The site addressed here, on the chi subunit of DNA polymerase III, poses a problem of mixed chemistry. Aspartates and glutamates lie among exposed aromatic and aliphatic side chains, so a binder must cover the nonpolar groups while compensating the carboxylates for any water they lose. The binder is an antibody Fv. No affinity measurements underlie what follows; structures and outcomes alike are predictions.

Target sequence: MSQALFYVLEPTSPAATTDGQLKFVCQLAHYYYSQNARVYVLAQDKEQALLIDEALWQYDVSEFTPHNLVGEGPKSGSPIEIGWGTLRSSGRRHVLINLAQEVASFAVSFAQVVDFVPCEEKSKQQARERYKIYRNAGRAMQTEILK

Starting Fv: VH: EVQLQESGPSLVKPSQTLSLTCSVTGDSITSRFWSWIRKFPGNKLEYMGYISISGSTFYHPSLKSRISITRDTSKNQHYLQLSSVTTEDTATYYCANLLLYYWGEGTLVTVSA VL: DIVLTQSPATLSVTPGDSVSLSCRASQSVYLHLHWYQQKSHESPRLLIKYADILMSGIPSRFSGSGSGTDFTLSINSVETEDFGMYFCQQRYEWLLTFGGGTKLEIK

Predicted starting complex, target first:
Amino acid sequence: MSQALFYVLEPTSPAATTDGQLKFVCQLAHYYYSQNARVYVLAQDKEQALLIDEALWQYDVSEFTPHNLVGEGPKSGSPIEIGWGTLRSSGRRHVLINLAQEVASFAVSFAQVVDFVPCEEKSKQQARERYKIYRNAGRAMQTEILK
Amino acid sequence: EVQLQESGPSLVKPSQTLSLTCSVTGDSITSRFWSWIRKFPGNKLEYMGYISISGSTFYHPSLKSRISITRDTSKNQHYLQLSSVTTEDTATYYCANLLLYYWGEGTLVTVSA
Amino acid sequence: DIVLTQSPATLSVTPGDSVSLSCRASQSVYLHLHWYQQKSHESPRLLIKYADILMSGIPSRFSGSGSGTDFTLSINSVETEDFGMYFCQQRYEWLLTFGGGTKLEIK
């Protein structure tokens, strides 16, 4: 059964800031990796993808969070891959962590989608549109509030 | 803003231990990786190693038998110790974050009899 | 170890000249190549990250290009404040390495 999980960011949430969002994305990617899931983190653009790469680089090495930008690394990619725009992950993956404004055409291939509702009104409207697309695709919808 | 400042003796005798302190302001030392880099006469830069958020360390293979990077969270400082120094360890020593975006001012350490 | 080879070792130029500095890696580092400037009595300053991303506050006359093993730092119309050392640095693997540097000096 395909699922979609939305995190609703409250203005006072640590994750509502740019740096806080990056840290939370790293925590999510690590969580799914620790559950033996293969993860694709889809950024809006290359700049955001590189910020996520930097943040994962600085994640605690002792737990080793293997990752690569799409097109780099092993033949089948690391357990966590980071892409942007319309770039597709290498091979099949279980979890999509979406930071892009629009739903990617390949989102249907992921059993689990994780998405966000930001604080800013324009971004909230974009998130409502993504929510409708996932729901209309038949996904089981879930929402969590981040305080 | 994050600021880094190295301190310690500027002159060390051969066979002694070089000990340097990096004082950090503007952030907690447990929120980032911290690195040491040195620059030899002749402008050659060498990455020496880091201490991670969890306290794990990585050291340059050529230094592994002589180097120690530690920290004191109550003082918000991290430290470099390099044992059994020779004149070849004469360099300007820098502390920095892992990504090398923030660098200290550097401190020249001369190893001389 | 990933070895970075910079050339030329020294560039002597007149202000207003345009220059290119080369960095070659012993194996592919993809886009994980960064450029630093170090002026006399200063700490290194990051100019360009990920081969071609200009850091905030760095003049637009600086630019970077390349991927894989061959990288170039370009300075369009060198100014007097640009003289100093330039280092490339890779952050593809844990053992970070630097190039030997290019000294940009006044002719």

Numbering runs sequentially along each chain. Binder residues are marked VH or VL, and unmarked residues belong to the target. Each mutant is made from, and compared with, the working design, meaning the best so far.

## Mutant 1

On this prediction, VH S54G with VL L31F would weaken binding. Glycine keeps a backbone hydrogen bond to Asp60 but loses the one made by the serine hydroxyl. Phenylalanine adds Lys46 to the leucine's contacts with Leu50 and Leu69, while VL Tyr50 shifts its hydrogen bond from Asp53 to Glu54. Either disturbance could be responsible, and the starting Fv remains the working design.

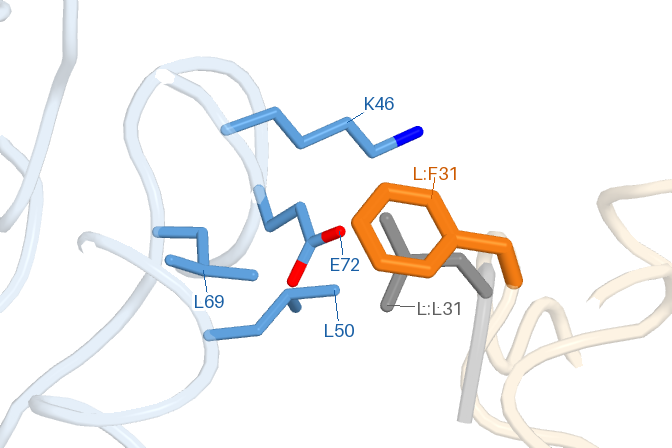
VL L31F beside target Lys46, Leu50 and Leu69, with the old side chain gray, the new one orange and target residues blue. In every panel, a dashed line is a polar contact in that particular model; only those that persist from model to model count as bonds in the text.

## Mutant 2

If the binder is given VL H32R/Y92K, it is predicted to bind better. The histidine lies against Leu69 and hydrogen-bonds to Glu72, whereas arginine forms salt bridges with both Asp53 and Glu72. Lysine, replacing a tyrosine that only grazes Trp57, also pairs with Glu72, and VL Tyr30 gains contacts from Leu69 to Gly71. Matching this acidic patch with positive charge plausibly explains the gain. Both replacements are carried forward.

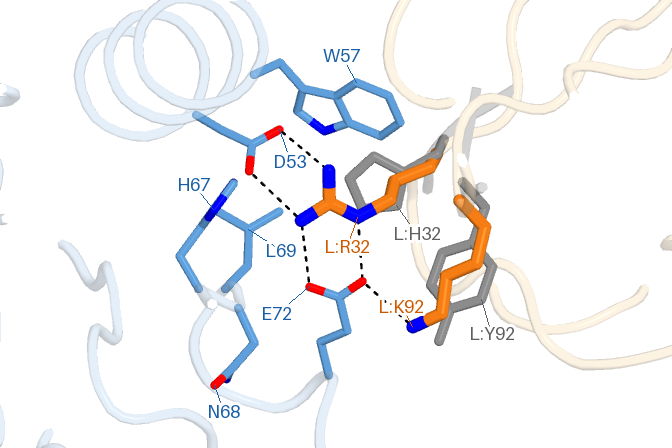
VL H32R/Y92K with target Asp53, Trp57, Leu69 and Glu72.

## Mutant 3

There is reason to expect that VL R32N/Y50F makes binding much weaker. The mutant cannot be placed reliably on the target, so its contacts are unknown. Chemically, it lacks both the charge that pairs with Asp53 and Glu72 and the hydroxyl that bonds to Asp53, which suggests a cause. The working design is unchanged.

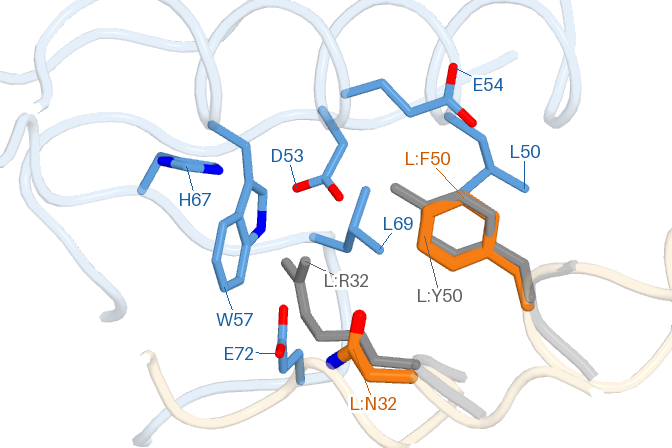
VL R32N/Y50F, superimposed on the earlier design's pose, near target Asp53, Glu54 and Glu72.

## Mutant 4

The prediction for VH F33V/L98I with VL L31I is stronger binding. Where VH Phe33 simply rests against Gln58, valine hydrogen-bonds to it through the main chain, perhaps because a smaller side chain allows a closer approach. VH Ile98 reaches Trp57 as well as Gln58, and VL Ile31 exchanges a marginal contact with Lys46 for packing against Leu69. Although VL Asp52 loses its salt bridge to Lys46 and VL Trp94 draws away from Trp57 and Phe64, all three replacements are kept, their separate contributions unknown.

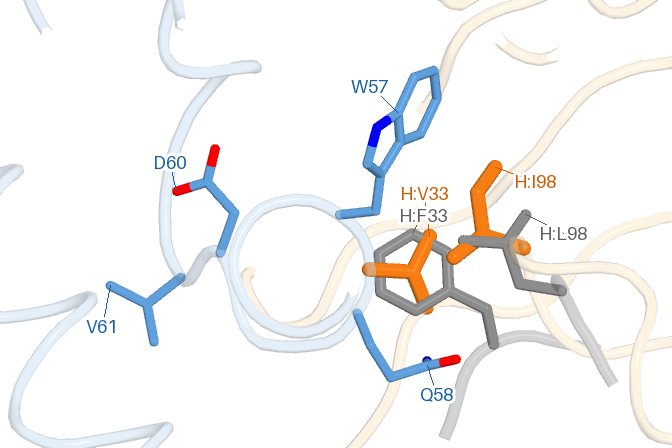
VH F33V/L98I with target Trp57, Gln58 and Asp60.

## Mutant 5

Given VH I53V and VL W94P, the binder is expected to hold the target better. Valine retains the isoleucine's contacts with Tyr59 and Asp60, adding Val61 and a main-chain hydrogen bond to Asp60. Proline meets Phe64, whereas the tryptophan only brushes Trp57. VH Tyr50 and VH Ser56 also engage Glu63. Together, the smaller residues appear to let the Fv settle along this target loop, and both enter the working design.

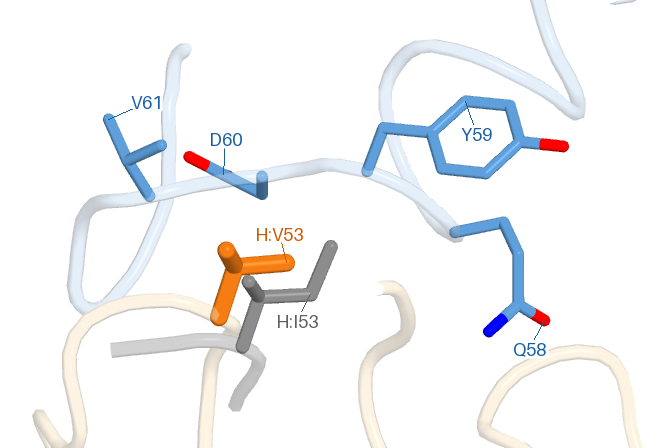
VH I53V beside target Tyr59, Asp60 and Val61.

## Mutant 6

We have reason to expect much weaker binding from VH T57R with VL Y50S. The threonine hardly reaches Glu63, and arginine finds no lasting partner. VL Tyr50, however, lies across Leu50, Asp53 and Glu54 and hydrogen-bonds to Asp53, while serine manages only a faint contact with Leu50. Uncovering this helix is the likelier cause. Neither replacement is kept.

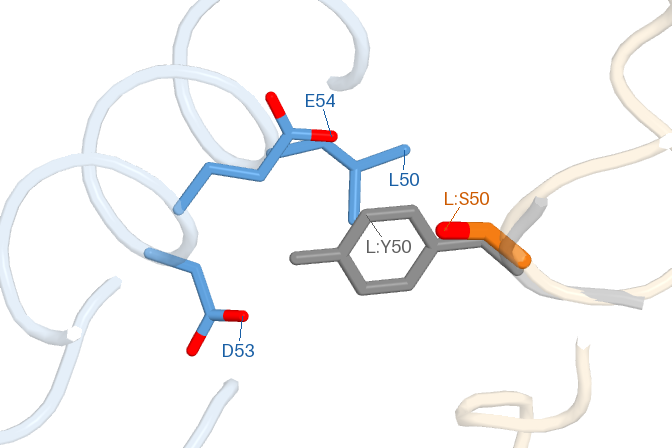
VL Y50S with target Leu50, Asp53 and Glu54.

## Mutant 7

According to the prediction, binding with VH S56T and VL R91F would stay about the same. Threonine trades the serine's packing against Glu63 for a hydrogen bond to its backbone. Phenylalanine lies against Trp57 as arginine does, suggesting that VL position 91 contributes surface more than charge. The working design stands.

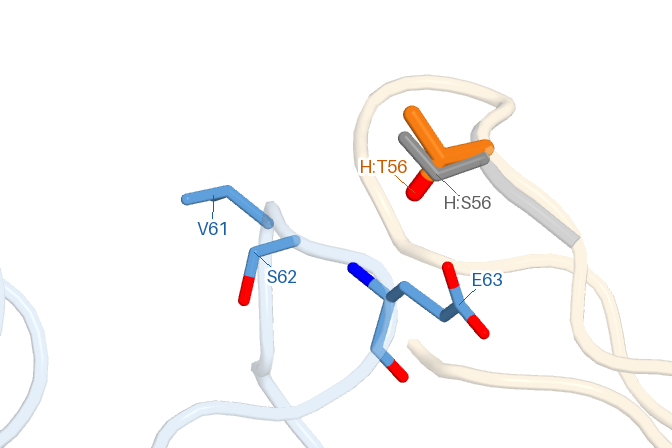
VH S56T beside target Val61, Ser62 and Glu63.

## Mutant 8

If the binder receives VH L99F and VL K49Q, it is predicted to bind far worse. Phenylalanine adds Trp57 to the leucine's contacts with Glu54 and Gln58, but VH Val33 loses its bond to the Gln58 backbone, and VH Tyr50 its bond to Glu63. Glutamine reduces the lysine's salt bridge with Glu54 to a hydrogen bond. Crowding and lost charge may both contribute, and the mutant is set aside.

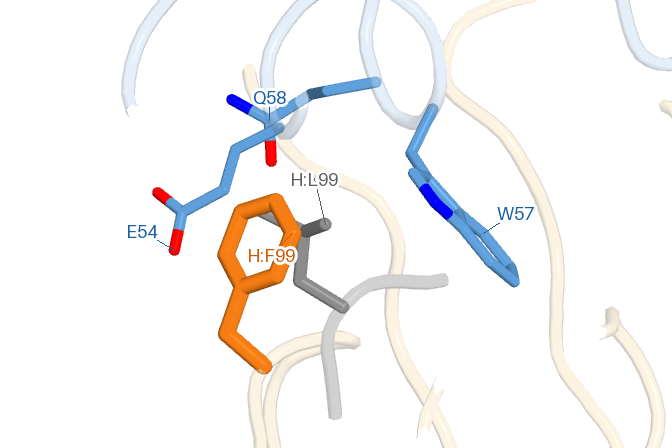
VH L99F with target Glu54, Trp57 and Gln58.

## Mutant 9

There is reason to expect that VH Y50N/I98N leaves binding little changed. VH Asn50 gives up the tyrosine's hold on Glu63, and VH Asn98 replaces packing against Trp57 and Gln58 with a hydrogen bond to the Trp57 backbone. New contacts from neighboring VH residues to Val61, Ser62 and Glu63 may offset the losses. Neither replacement is adopted.

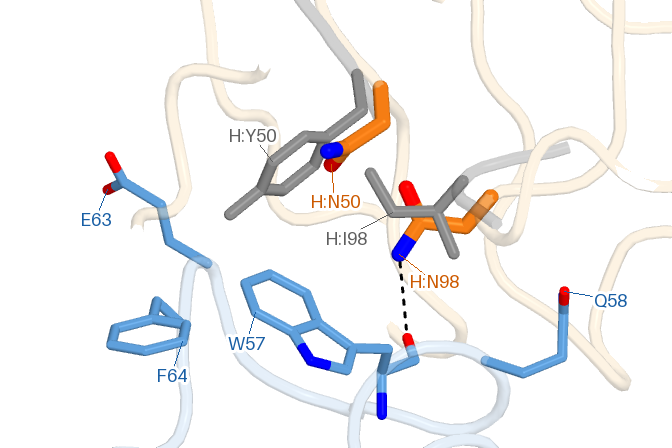
VH Y50N/I98N with target Trp57, Gln58 and Glu63.

## Mutant 10

On this prediction, VH V33Y with VL R91Y would weaken binding greatly. VL Tyr91 preserves the contact with Trp57. VH Tyr33 still touches Gln58 and reaches the Phe64 backbone, but forfeits the valine's main-chain bonds to Gln58 and its packing against Asp60. Since mutant 7 tolerates a ring at VL position 91, bulk at VH position 33 is the more probable cause. The working design is retained.

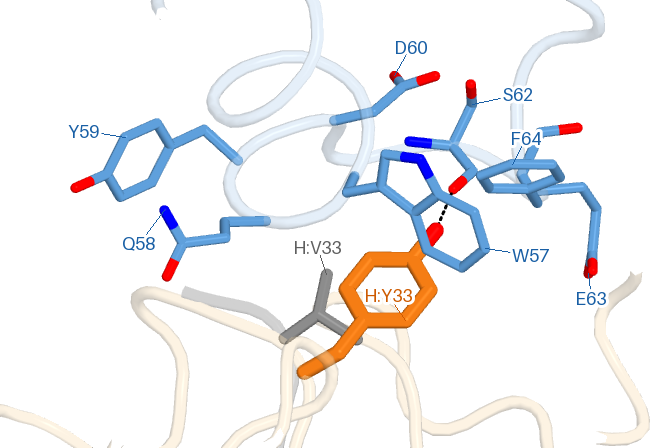
VH V33Y among target Gln58, Asp60 and Phe64.

## Mutant 11

With VL Y30F/R91N/P94R, the binder is expected to bind much as before. Phenylalanine keeps the ring contacts with Leu69, Gly71 and Glu72 but cannot hydrogen-bond to the Val70 backbone. Asparagine still meets Trp57. Arginine maintains the proline's contact with Phe64 and adds a salt bridge to Glu63. These changes may cancel or may each matter little; none is carried forward.

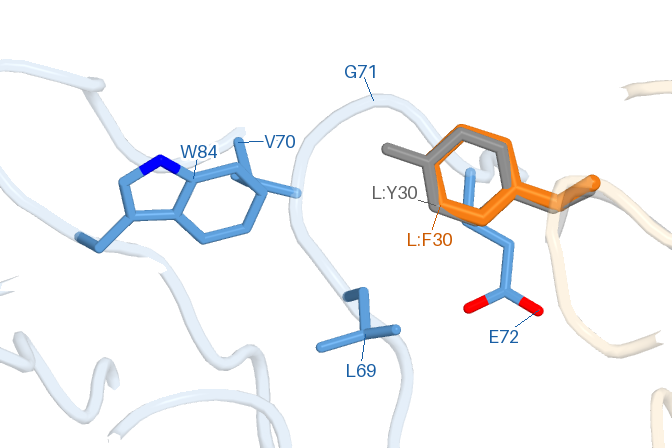
VL Y30F beside target Leu69, Val70, Gly71 and Glu72.

## Mutant 12

The expectation for VH S54A/L99Y with VL P94L is much weaker binding. Alanine loses the serine's hydrogen bond to the Val61 backbone, and tyrosine keeps Glu54 but loses Gln58. VL Leu94 touches Trp57 in addition to Phe64. VH Val33 and VH Tyr50 lose the same bonds as in mutant 8, hinting that a ring at VH position 99 displaces the surrounding interface. The mutant is discarded.

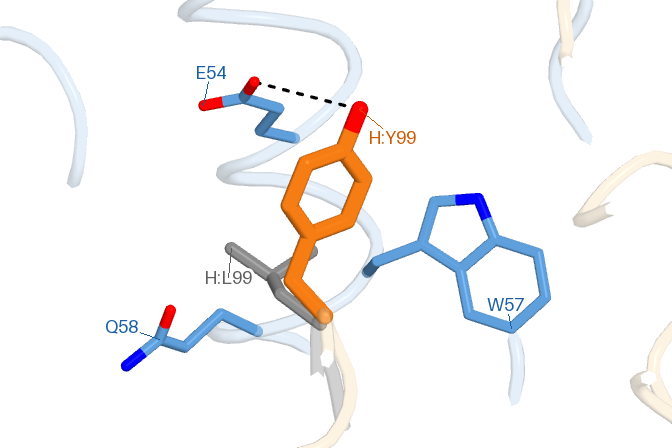
VH L99Y with target Glu54, Trp57 and Gln58.

## Mutant 13

By this prediction, VH R32L/S52T/Y101R would make little difference to binding. Leucine touches Tyr59 as well as Gln58, threonine exchanges hydrogen bonds to the Val61 and Ser62 backbone for packing against Val61, and arginine abandons the tyrosine's contacts with Glu54. VL Lys92 also loses its salt bridge. The contacts do not explain why these losses cost so little. The working design stays as it is.

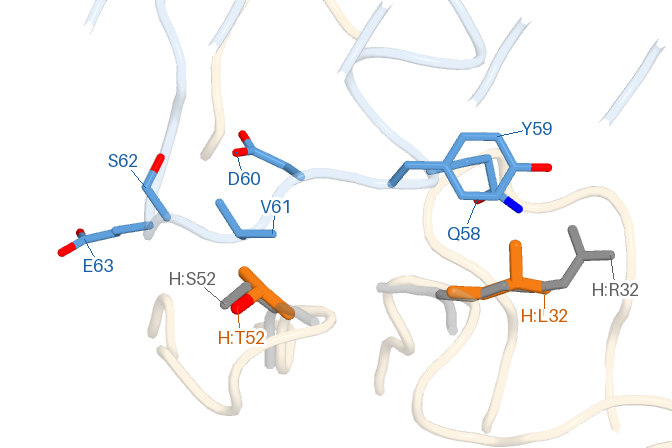
VH R32L/S52T with target Gln58, Tyr59, Val61 and Ser62.

## Mutant 14

If given VH F58W and VL R32G, the binder is predicted to bind worse. The phenylalanine only skims Glu63, and tryptophan makes no stable contact. Glycine removes the arginine's salt bridges to Asp53 and Glu72 along with its packing against Leu69, which is the more plausible cause and agrees with mutant 3. Neither replacement is retained.

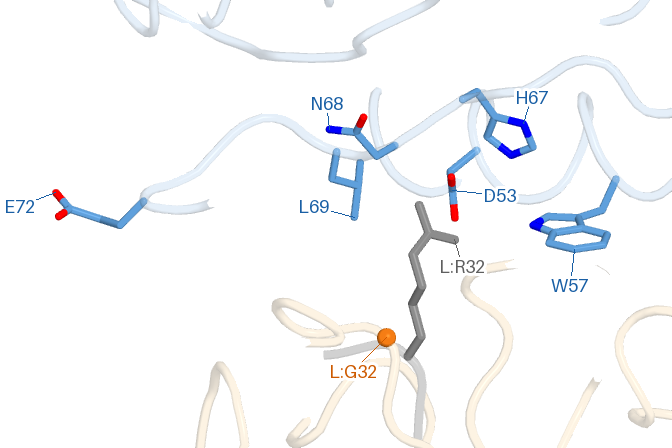
VL R32G with target Asp53, Leu69 and Glu72.

## Mutant 15

There is reason to expect that VL Y50V/R91T/L96T makes binding far weaker. Valine touches Leu50 but, unlike tyrosine, misses Asp53 and Glu54. Neither threonine maintains the Trp57 contact made by the longer arginine and leucine. The short, branched side chains apparently leave much of this helix uncovered, and the mutant is not adopted.

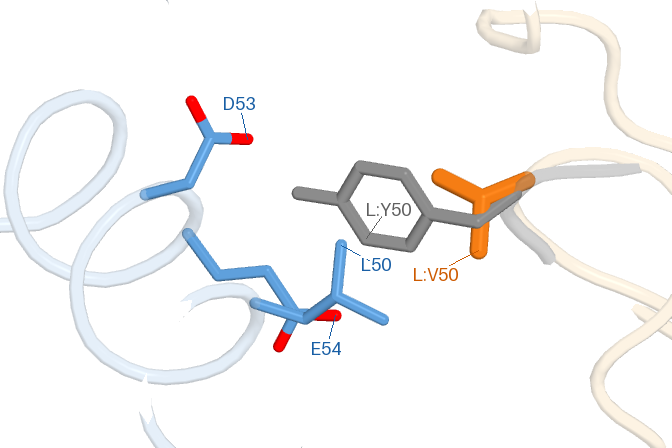
VL Y50V beside target Leu50, Asp53 and Glu54.

## The resulting design

The best design overall is mutant 5, which carries VH F33V/I53V/L98I and VL L31I/H32R/Y92K/W94P. Its interface is modelled with confidence, and it is predicted to bind far better than the starting Fv.

Final Fv: VH: EVQLQESGPSLVKPSQTLSLTCSVTGDSITSRVWSWIRKFPGNKLEYMGYISVSGSTFYHPSLKSRISITRDTSKNQHYLQLSSVTTEDTATYYCANILLYYWGEGTLVTVSA VL: DIVLTQSPATLSVTPGDSVSLSCRASQSVYIRLHWYQQKSHESPRLLIKYADILMSGIPSRFSGSGSGTDFTLSINSVETEDFGMYFCQQRKEPLLTFGGGTKLEIK

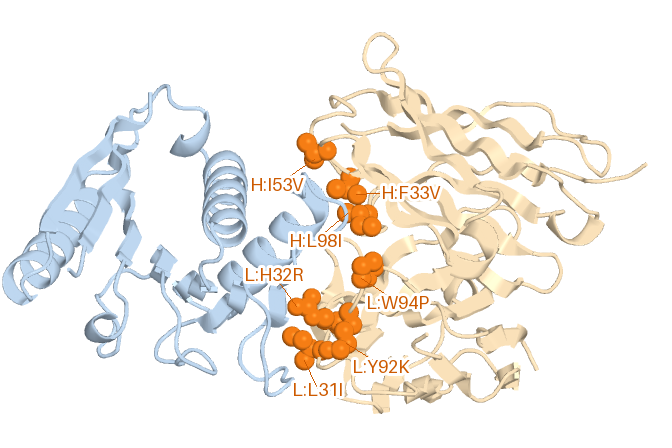
The final complex, with the target pale blue, the binder pale orange and side chains that differ from the start as orange spheres.

The predictions favor positive charge placed within reach of the target's carboxylates, chiefly VL Arg32 between Asp53 and Glu72 and VL Lys49 at Glu54, with VL Lys92 in support. They also favor tyrosine at VL position 50, covering the helix and bonding to Asp53. Along the stretch from Gln58 to Val61 they prefer compact residues that permit hydrogen bonds to the backbone: valine at VH positions 33 and 53, serine at VH position 54, and leucine nearby at VH position 99. Trp57 accepts varied partners at VL position 91 and VH position 98.

The changes to avoid are aromatic rings at VH positions 33 and 99, loss of the VH Ser54 hydroxyl, neutral residues at VL positions 32 and 49, and any trimming of VL Tyr50. Because every mutant combines replacements, each of these preferences remains an inference.